The starting design was a 93-residue minibinder with three helices, and it had no settled position on its target, a type 1 glutamine amidotransferase from Nocardioides. All structures and outcomes here were computed, with each change judged from a predicted interface and nothing measured.

Target sequence: MAARVLVVQHQDSCPPALIGEWLTEAGLVLDVRRPDLGEDLPDDLEAHDALLVLGGAMDAVDEAGHPWLTTTVSLLRRAVAEEVPTWGVCLGHQLLARACGGVVDRNPRGRQVGVLPMGWTPAAAEDLLVGDLAAAATAARCLQWNQDIVVEVPSSAVVLARTAADEPQVVRFAPRAWGVQAHPEAGPSLV

Starting design: GLSKILKKAIKFLEKVIRAIRDGKIDEFDFDELSVENFKDEENFNEEDEQIIEAARRIAKFAKRQAKKNKKRALFLLVILLWQNQQQFLPENQ

In silico complex, binder last:
């Protein structure tokens, strides 16, 4: 059976895009769910081999306005506990932080838009996923489009990269779960 | 643009993806991409060496993951390739 990725897409303008194309070309099957359109999210990950939670314009803590965020955080908690490979992008990164006990709030510097430098932390060099990238690069860039950030990372998480203003940009929340605040799939021309 | 070595490293990792997908990772020739193949080239530098070594470590990581769970290894490797490609994009075109 082909590997199945549960993909949580929160809105039309934040599709899987290039990462979806590469996953499909690698032979993985995308199970894309649109809870913003009323599609059900599964109660567990027994039928899935990985979880990808995409970005969106919702406030990560506004479960009253967007009830599926509650289910999404529950799935993220399960993925972490079961060591199901997990990647969270932008809103998905923030929801993963919440799932692991972190705090998401308004960026005190306001909305951040553009290609910004970020610095790898010393811990990044030892990370199994990004370590060789961090060791080879003295500077990195990321595309940001955010109003909220993770203001308190969970105590068990490792910050792998942050901006000059100490904003977390790449975080390992668990042995198989990472989040990226920026949209690495979008090039600078989108700014 | 991407450097010559980075392009070769990306193609190497795409082959690793296919080897895992097809159940042939145990037969995969990790030395297909090696510093020895390029060290005498005129413009080969320390960054190129680091790229090759990073790609090889990523490939070996992917093999270890595939022994545990092939399906999960494919996801992780594709995400890693996607993340690495985006980190090196030029600022303007």
């Amino acid at each position: 059976m082909a590997a199945r990725v549960l993909v949580v897409q929160h809105q039309d303008s934040c599709p899987p895009a290039l990462i979806g194309e590469w996953l499909t070309e690698a032979g993985l099957v995308l199970d894309v769910r649109r809870p913003d359109l009323g599609e059900d999210l599964p109660d567990d990950l027994e039928a899935h081999d990985a979880l990808l939670v995409l970005g969106g314009a919702m406030d990560a803590v506004d479960e009253a306005g967007h009830p599926w965020l509650t289910t999404t955080v529950s799935l993220l908690r399960r993925a972490v506990a079961e060591e199901v490979p997990t990647w969270g992008v932008c809103l998905g990164h923030q929801l993963l932080a919440r799932a692991c006990g972190g705090v998401v709030d308004r960026n005190p510097r306001g909305r951040q838009v553009g290609v910004l430098p970020m610095g790898w932390t010393p811990a990044a060099a030892e990370d199994l996923l990004v370590g060789d990238l961090a060791a080879a690069a003295t500077a990195a860039r990321c595309l940001q489009w955010n109003q909220d950030i993770v203001v308190e990372v969970p105590s068990s998480a490792v910050v792998l990269a942050r901006t000059a203003a100490d904003e977390p940009q790449v975080v390992r929340f668990a042995p198989r779960a990472w989040g990226v605040q920026a949209h690495p799939e979008a090039g600078p021309s989108l700014v | 643009g991407l450097s010559k070595i980075l392009k070769k490293a990306i193609k190497f990792l795409e082959k690793v993806i296919r080897a895992i997908r097809d159940g042939k990772i145990d037969e995969f020739d990790f030395d297909e991409l090696s510093v020895e193949n390029f060290k005498d080239e005129e413009n080969f530098n320390e960054e190129d060496e680091q790229i090759i070594e990073a790609a090889r470590r990523i490939a070996k990581f992917a093999k270890r993951q595939a022994k545990k769970n092939k399906k999960r290894a494919l996801f992780l490797l594709v995400i890693l390739l996607w993340q690495n490609q985006q980190q090196f994009l030029p600022e303007n075109q």

The first design, Q50E/R57K/E91D, ranked about level with the start, which remained the reference that a design had to beat. In helix 2, K57 formed a salt bridge with target D132 and E50 grazed target A136, while D91, in the tail, found no lasting partner. A plausible charge pair brought no overall gain.

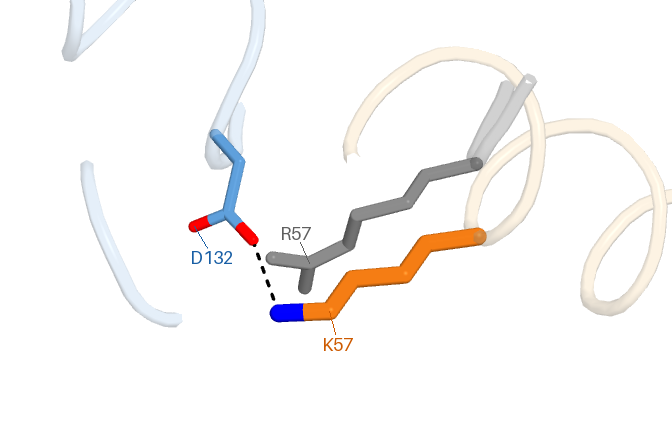
R57K beside target D132, with the old side chain in gray, the new one in orange and target residues in blue. These views use one predicted model apiece and draw its polar contacts as dashes; some don't hold up in repeat predictions, and the text doesn't count them.

L80V/Q85M/F88E, all in helix 3, also left predicted affinity essentially unchanged. V80 met target L129 and M85 lay against target W22, both reasonable nonpolar pairings, while E88 held no steady contact.

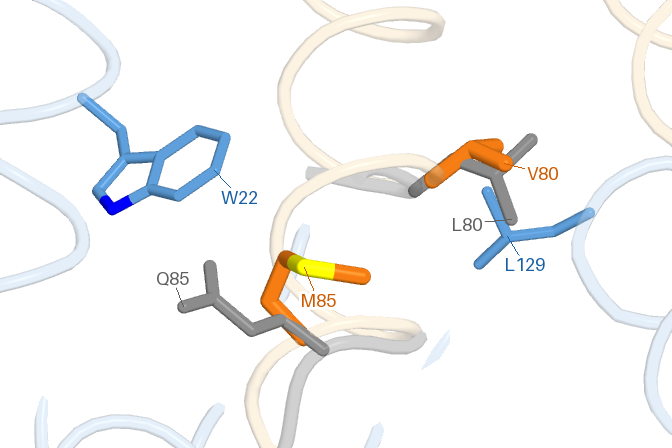
L80V and Q85M with target W22 and L129.

L74A/L89M ranked lower. These swaps trimmed a helix 3 leucine and made a tail residue more flexible. Neither this design nor the start docked convincingly, so no contacts explained the drop.

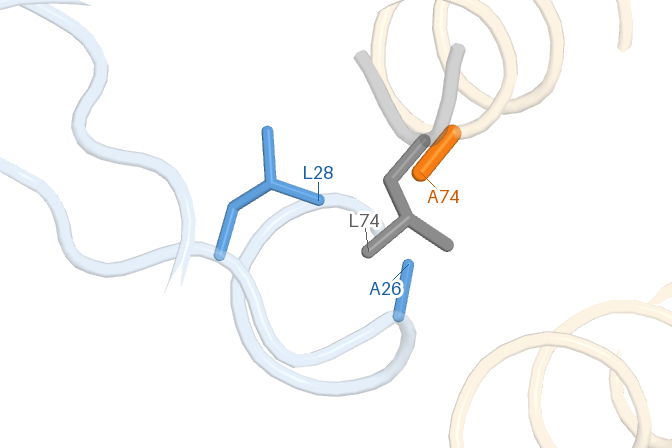
L74A near target A26 and L28.

With L80A alone, the modelled interaction got far stronger. The binder now took a defined position, with A80 against target L129. Leucine may have been too bulky to let helix 3 settle, although the intermediate valine had brought no gain alongside other swaps. This design became the reference.

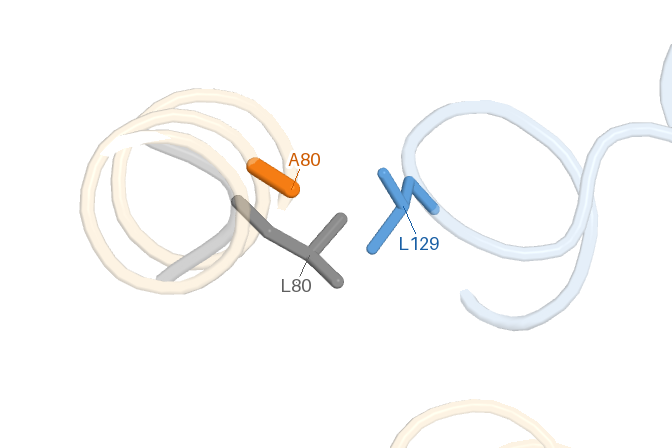
L80A next to target L129.

Q85Y ranked far lower. Q85 had rested against target W22, whereas tyrosine kept no steady contact, and binder L6, I51 and I58 lost contacts with target A137 or L133. A rigid ring probably fitted beside W22 less readily than a flexible chain like glutamine or methionine.

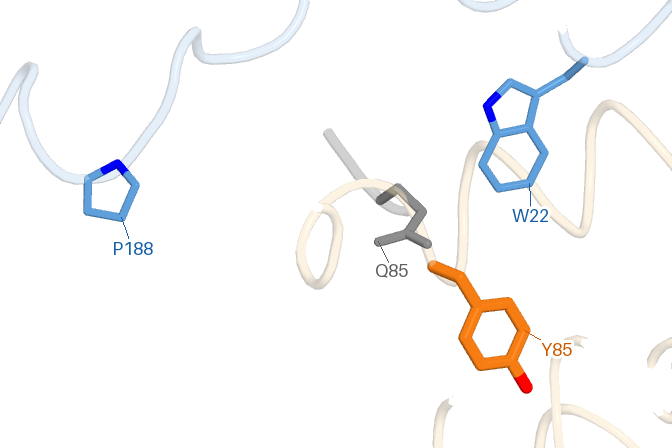
Q85Y with target W22 and P188.

R21K/F75M was a much poorer predicted binder and lost its defined placement. In helix 1, R21 had touched target A26. In helix 3, F75 had filled a hydrophobic pocket lined by target V5, L23, L28, A50, P85 and W87. Methionine may have filled it less well than a flat ring, but the two swaps could not be separated.

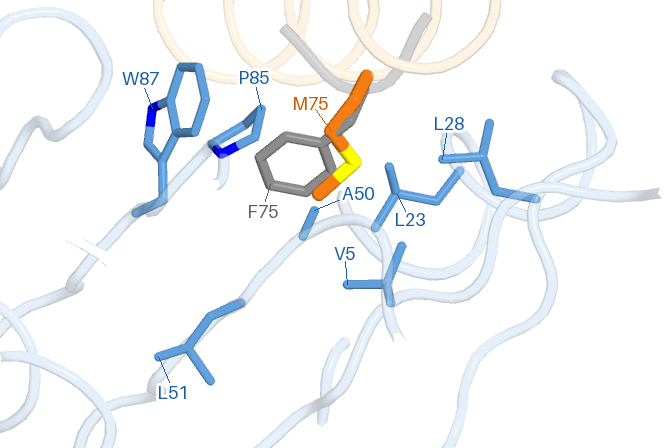
F75M among target V5, L23, L28, A50, L51, P85 and W87.

Predicted affinity fell sharply with L74Y/I79Y. L74 had leaned on target L28 and I79 on target W87, and with tyrosines there the binder had no reliable position. Larger rings with polar hydroxyls may have crowded this nonpolar face.

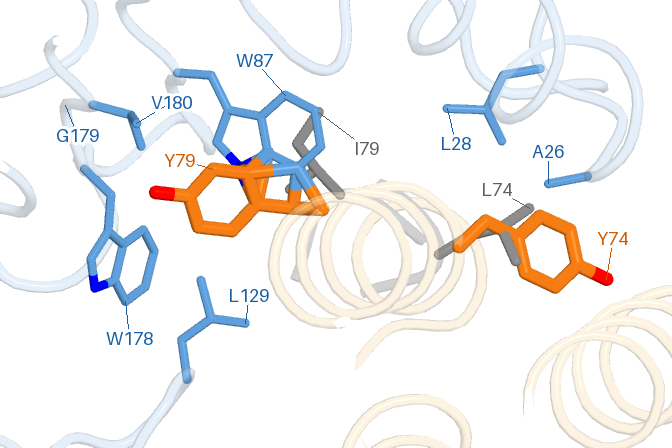
L74Y and I79Y near target A26, L28, W87, L129 and W178.

E14K/R21K/Q65N ranked far worse. Binder position 14 had no steady partner before or after, and N65 preserved Q65's hydrogen bond to target R176. K21 only brushed target A26 and G27, where arginine had rested firmly on A26. Binder L6 and I51 also lost contacts, leaving the cause uncertain.

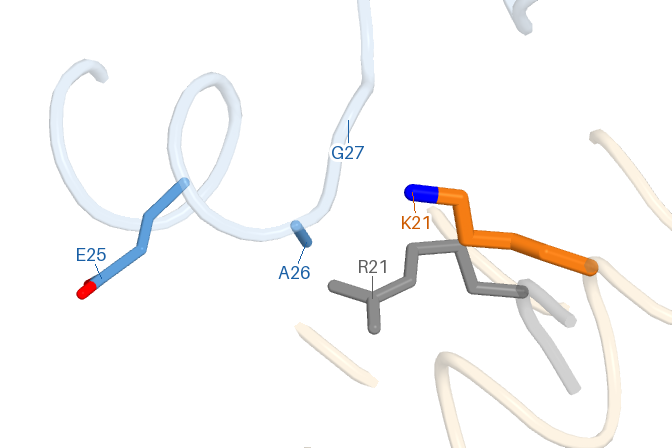
R21K beside target E25, A26 and G27.

The modelled interaction got much weaker with N84W/L89N. In helix 3, N84 had hydrogen-bonded to the backbone of target L129 and A134, but tryptophan kept only the contact with target L133. In the tail, L89's backbone hydrogen bond to target R141 vanished with asparagine. Either loss could have mattered.

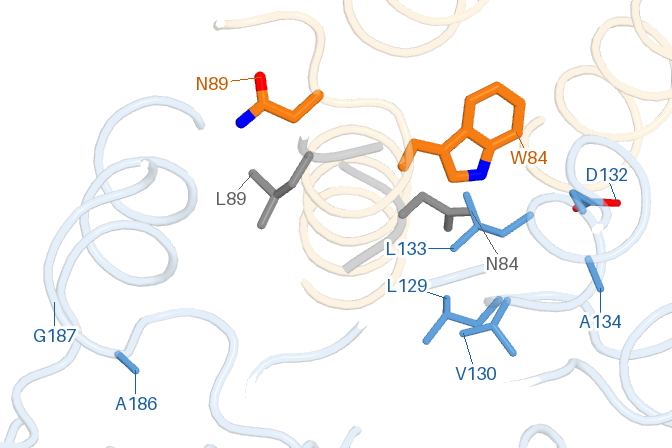
N84W and L89N with target residues including L129, L133 and A134.

F61M/F75L/P90V ranked far lower, with no dependable docking. F61, in helix 2, had covered target L128 and L129, F75 had occupied its pocket, and P90 had skimmed target R141. The replacements were all nonpolar, suggesting that shape mattered as well as hydrophobicity.

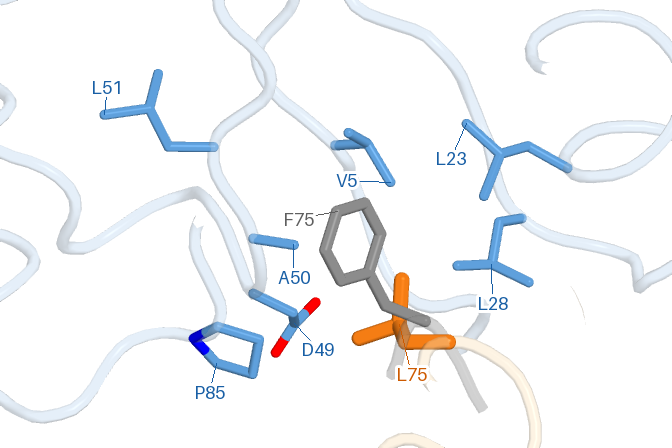
F75L among target residues including V5, L23, L28, A50 and P85.

Predicted affinity rose with Q87T/E91P. At the end of helix 3, threonine kept Q87's contact with target W120 but gave up target A134 and a hydrogen bond to the backbone of target R141. P91 traded a salt bridge with R141 for nonpolar contact with target V115. Proline may also have steadied the tail, though neither swap was tested alone. Both joined L80A in the reference.

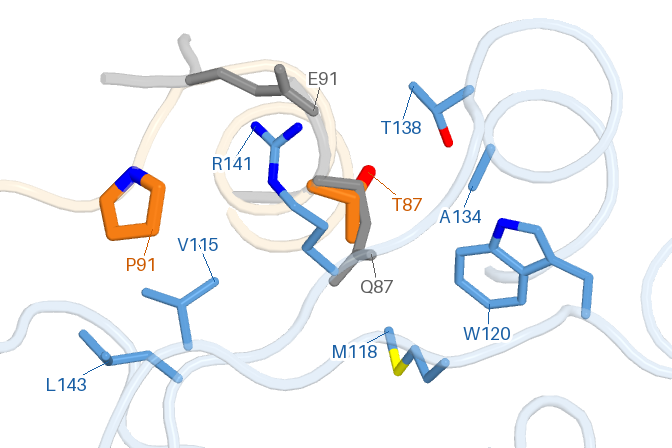
Q87T and E91P with target residues including V115, W120, A134 and R141.

I51W/F75V/W82M was a far poorer predicted binder and no longer docked reliably. In helix 2, I51 had touched target L133, A136 and A137, while W82, in helix 3, had sat among target I19, W22 and P184. The swaps added bulk at one nonpolar site and removed rings from two, including the F75 pocket, so the cause could not be isolated.

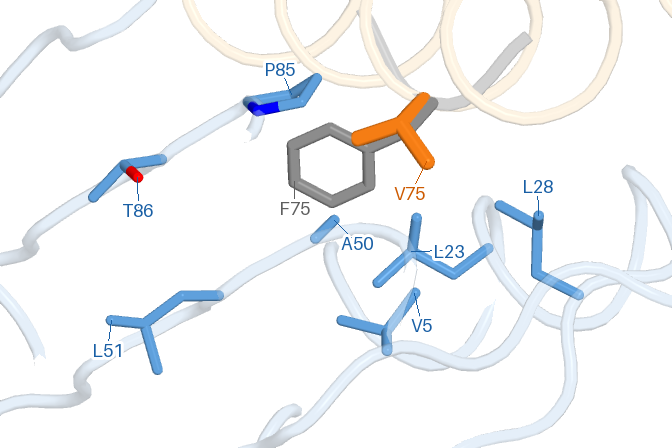
F75V among target residues including V5, L23, L28, A50 and P85.

L13R/Q50F ranked much worse. In helix 1, L13's faint touch on target L133 gave way to a salt bridge with target D132. F50 lay against target A135, where Q50 had grazed A136. However, the binder shifted and its L6 and I51 lost contacts, so the new pairings may have come at the expense of overall fit.

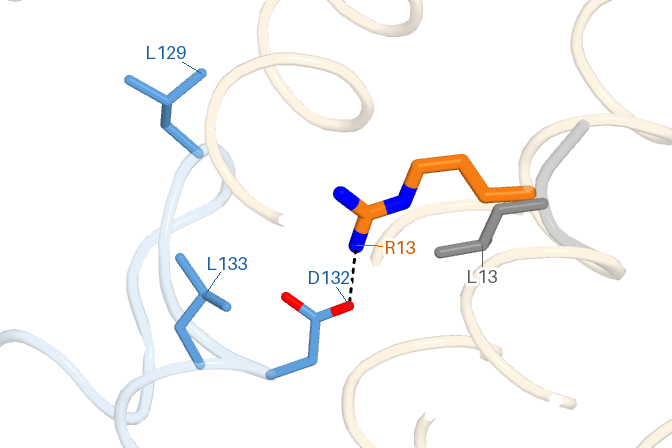
L13R near target L129, D132 and L133.

With I51M/V78F, predicted affinity dropped steeply and the placement became uncertain. I51 had met target L133, A136 and A137, and V78 had nestled against target W22 and L23. Phenylalanine could have been too large for that spot on helix 3, though methionine may have contributed.

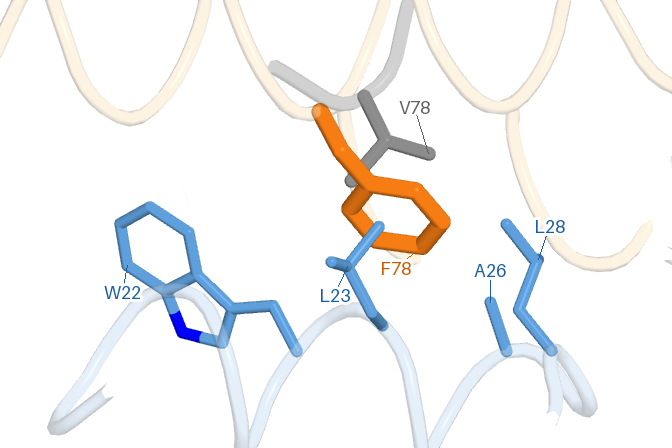
V78F beside target W22, L23, A26 and L28.

W82F alone ranked far lower. Phenylalanine kept tryptophan's contacts with target I19, W22 and P184 and added target L18, W87 and E185, while binder L6 and I51 lost theirs around target L133 to A137. Reaching more neighbours locally did not mean a better predicted interface.

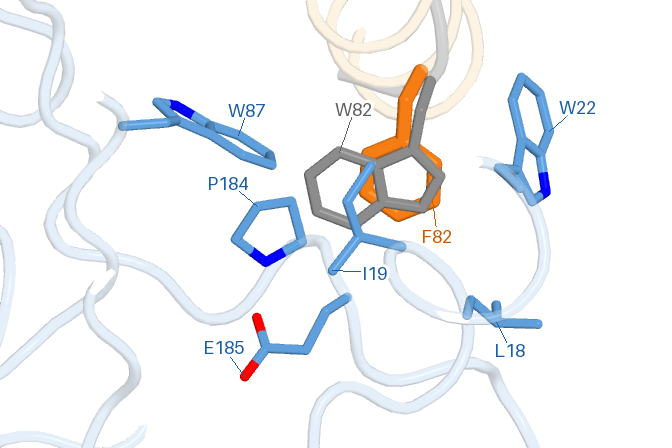
W82F among target L18, I19, W22, W87, P184 and E185.

W82F/N84F/Q85R was a better predicted binder. F82 left target W22 and sat among target I19, W87, V180 and P184. F84 gave up asparagine's backbone hydrogen bonds and only grazed target L133, while R85 extended glutamine's W22 contact to target L18. The binder shifted, again loosening its L6 and I51 but bringing its E14 to target W22 and its I17 to target A26. Since W82F alone had ranked far lower, its effect evidently depended on the neighbouring swaps. All three entered the reference.

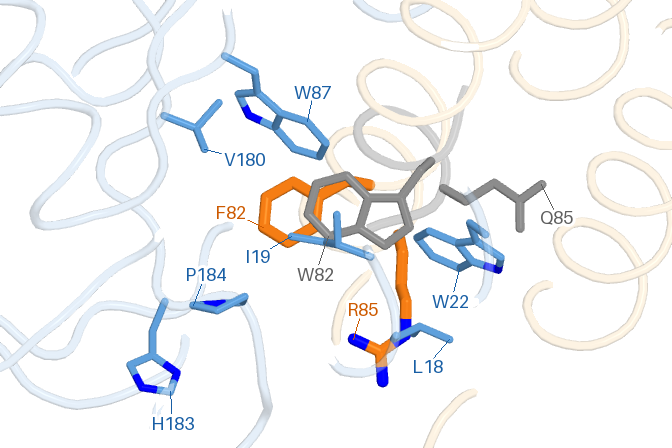
W82F and Q85R with target residues including L18, I19, W22, W87, V180 and P184.

L74I made the modelled interaction far weaker. Isoleucine kept leucine's contact with target A26 and added target L28, but binder F75 lost target W87 and binder N92 lost target V115. Branching close to the backbone may have nudged helix 3 and disturbed the adjacent pocket.

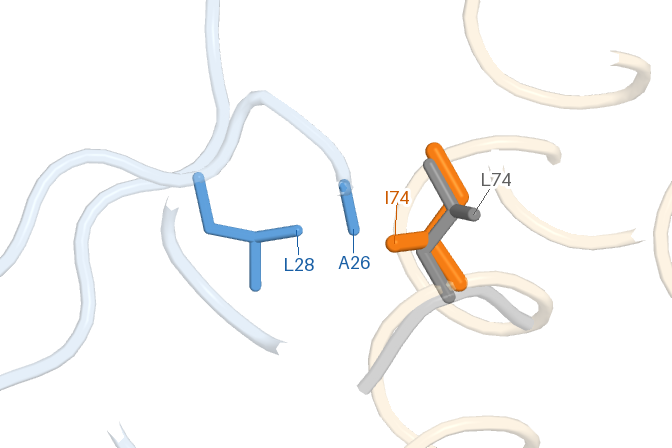
L74I next to target A26 and L28.

The best design overall carried L80A/W82F/N84F/Q85R/Q87T/E91P. It ranked far higher than the start and had a confidently predicted interface.

Final sequence: GLSKILKKAIKFLEKVIRAIRDGKIDEFDFDELSVENFKDEENFNEEDEQIIEAARRIAKFAKRQAKKNKKRALFLLVIALFQFRQTFLPPNQ

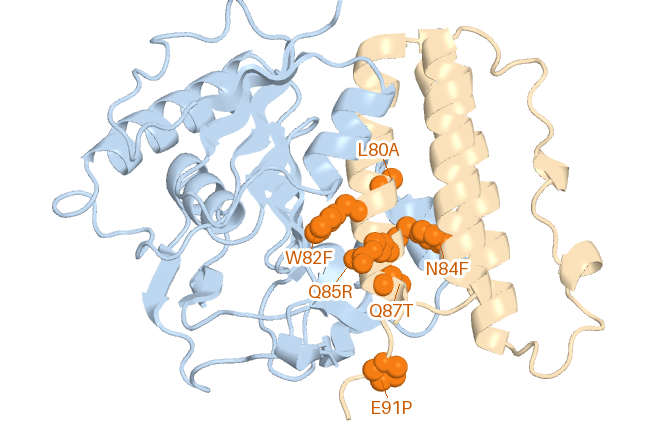
The final complex, with the target in pale blue, the binder in pale orange and side chains that differ from the start as orange spheres.

For this target, the predictions favored a closely fitted hydrophobic face on binder helix 3. F75 filled the pocket around target V5, L23, L28 and W87, flanked by aliphatic L74, L76, V78 and I79. A small alanine at binder position 80 gave the clearest gain from a single swap. F82 suited the patch around target I19, W87 and P184 when accompanied by F84 and the long, flexible R85, which lay against target L18 and W22.

Polar contacts bordered this face. Binder R18 paired with target E25, binder R57 and R64 with target D132, and binder E47 with target R141. Binder Q86 hydrogen-bonded to the backbone of target L143 and H183, while binder T87 and L89 made backbone hydrogen bonds with R141, leading into a tail favored with proline at 91.

The predictions argued against isoleucine at binder position 74, tyrosine at 85 and W82F on its own. Less certainly, because other swaps came with them, they also disfavored replacing F75 or putting aromatic rings at 74, 78 or 79. An added contact or salt bridge was a poor guide by itself, and the favored swaps appeared to be those that let the whole binder sit well.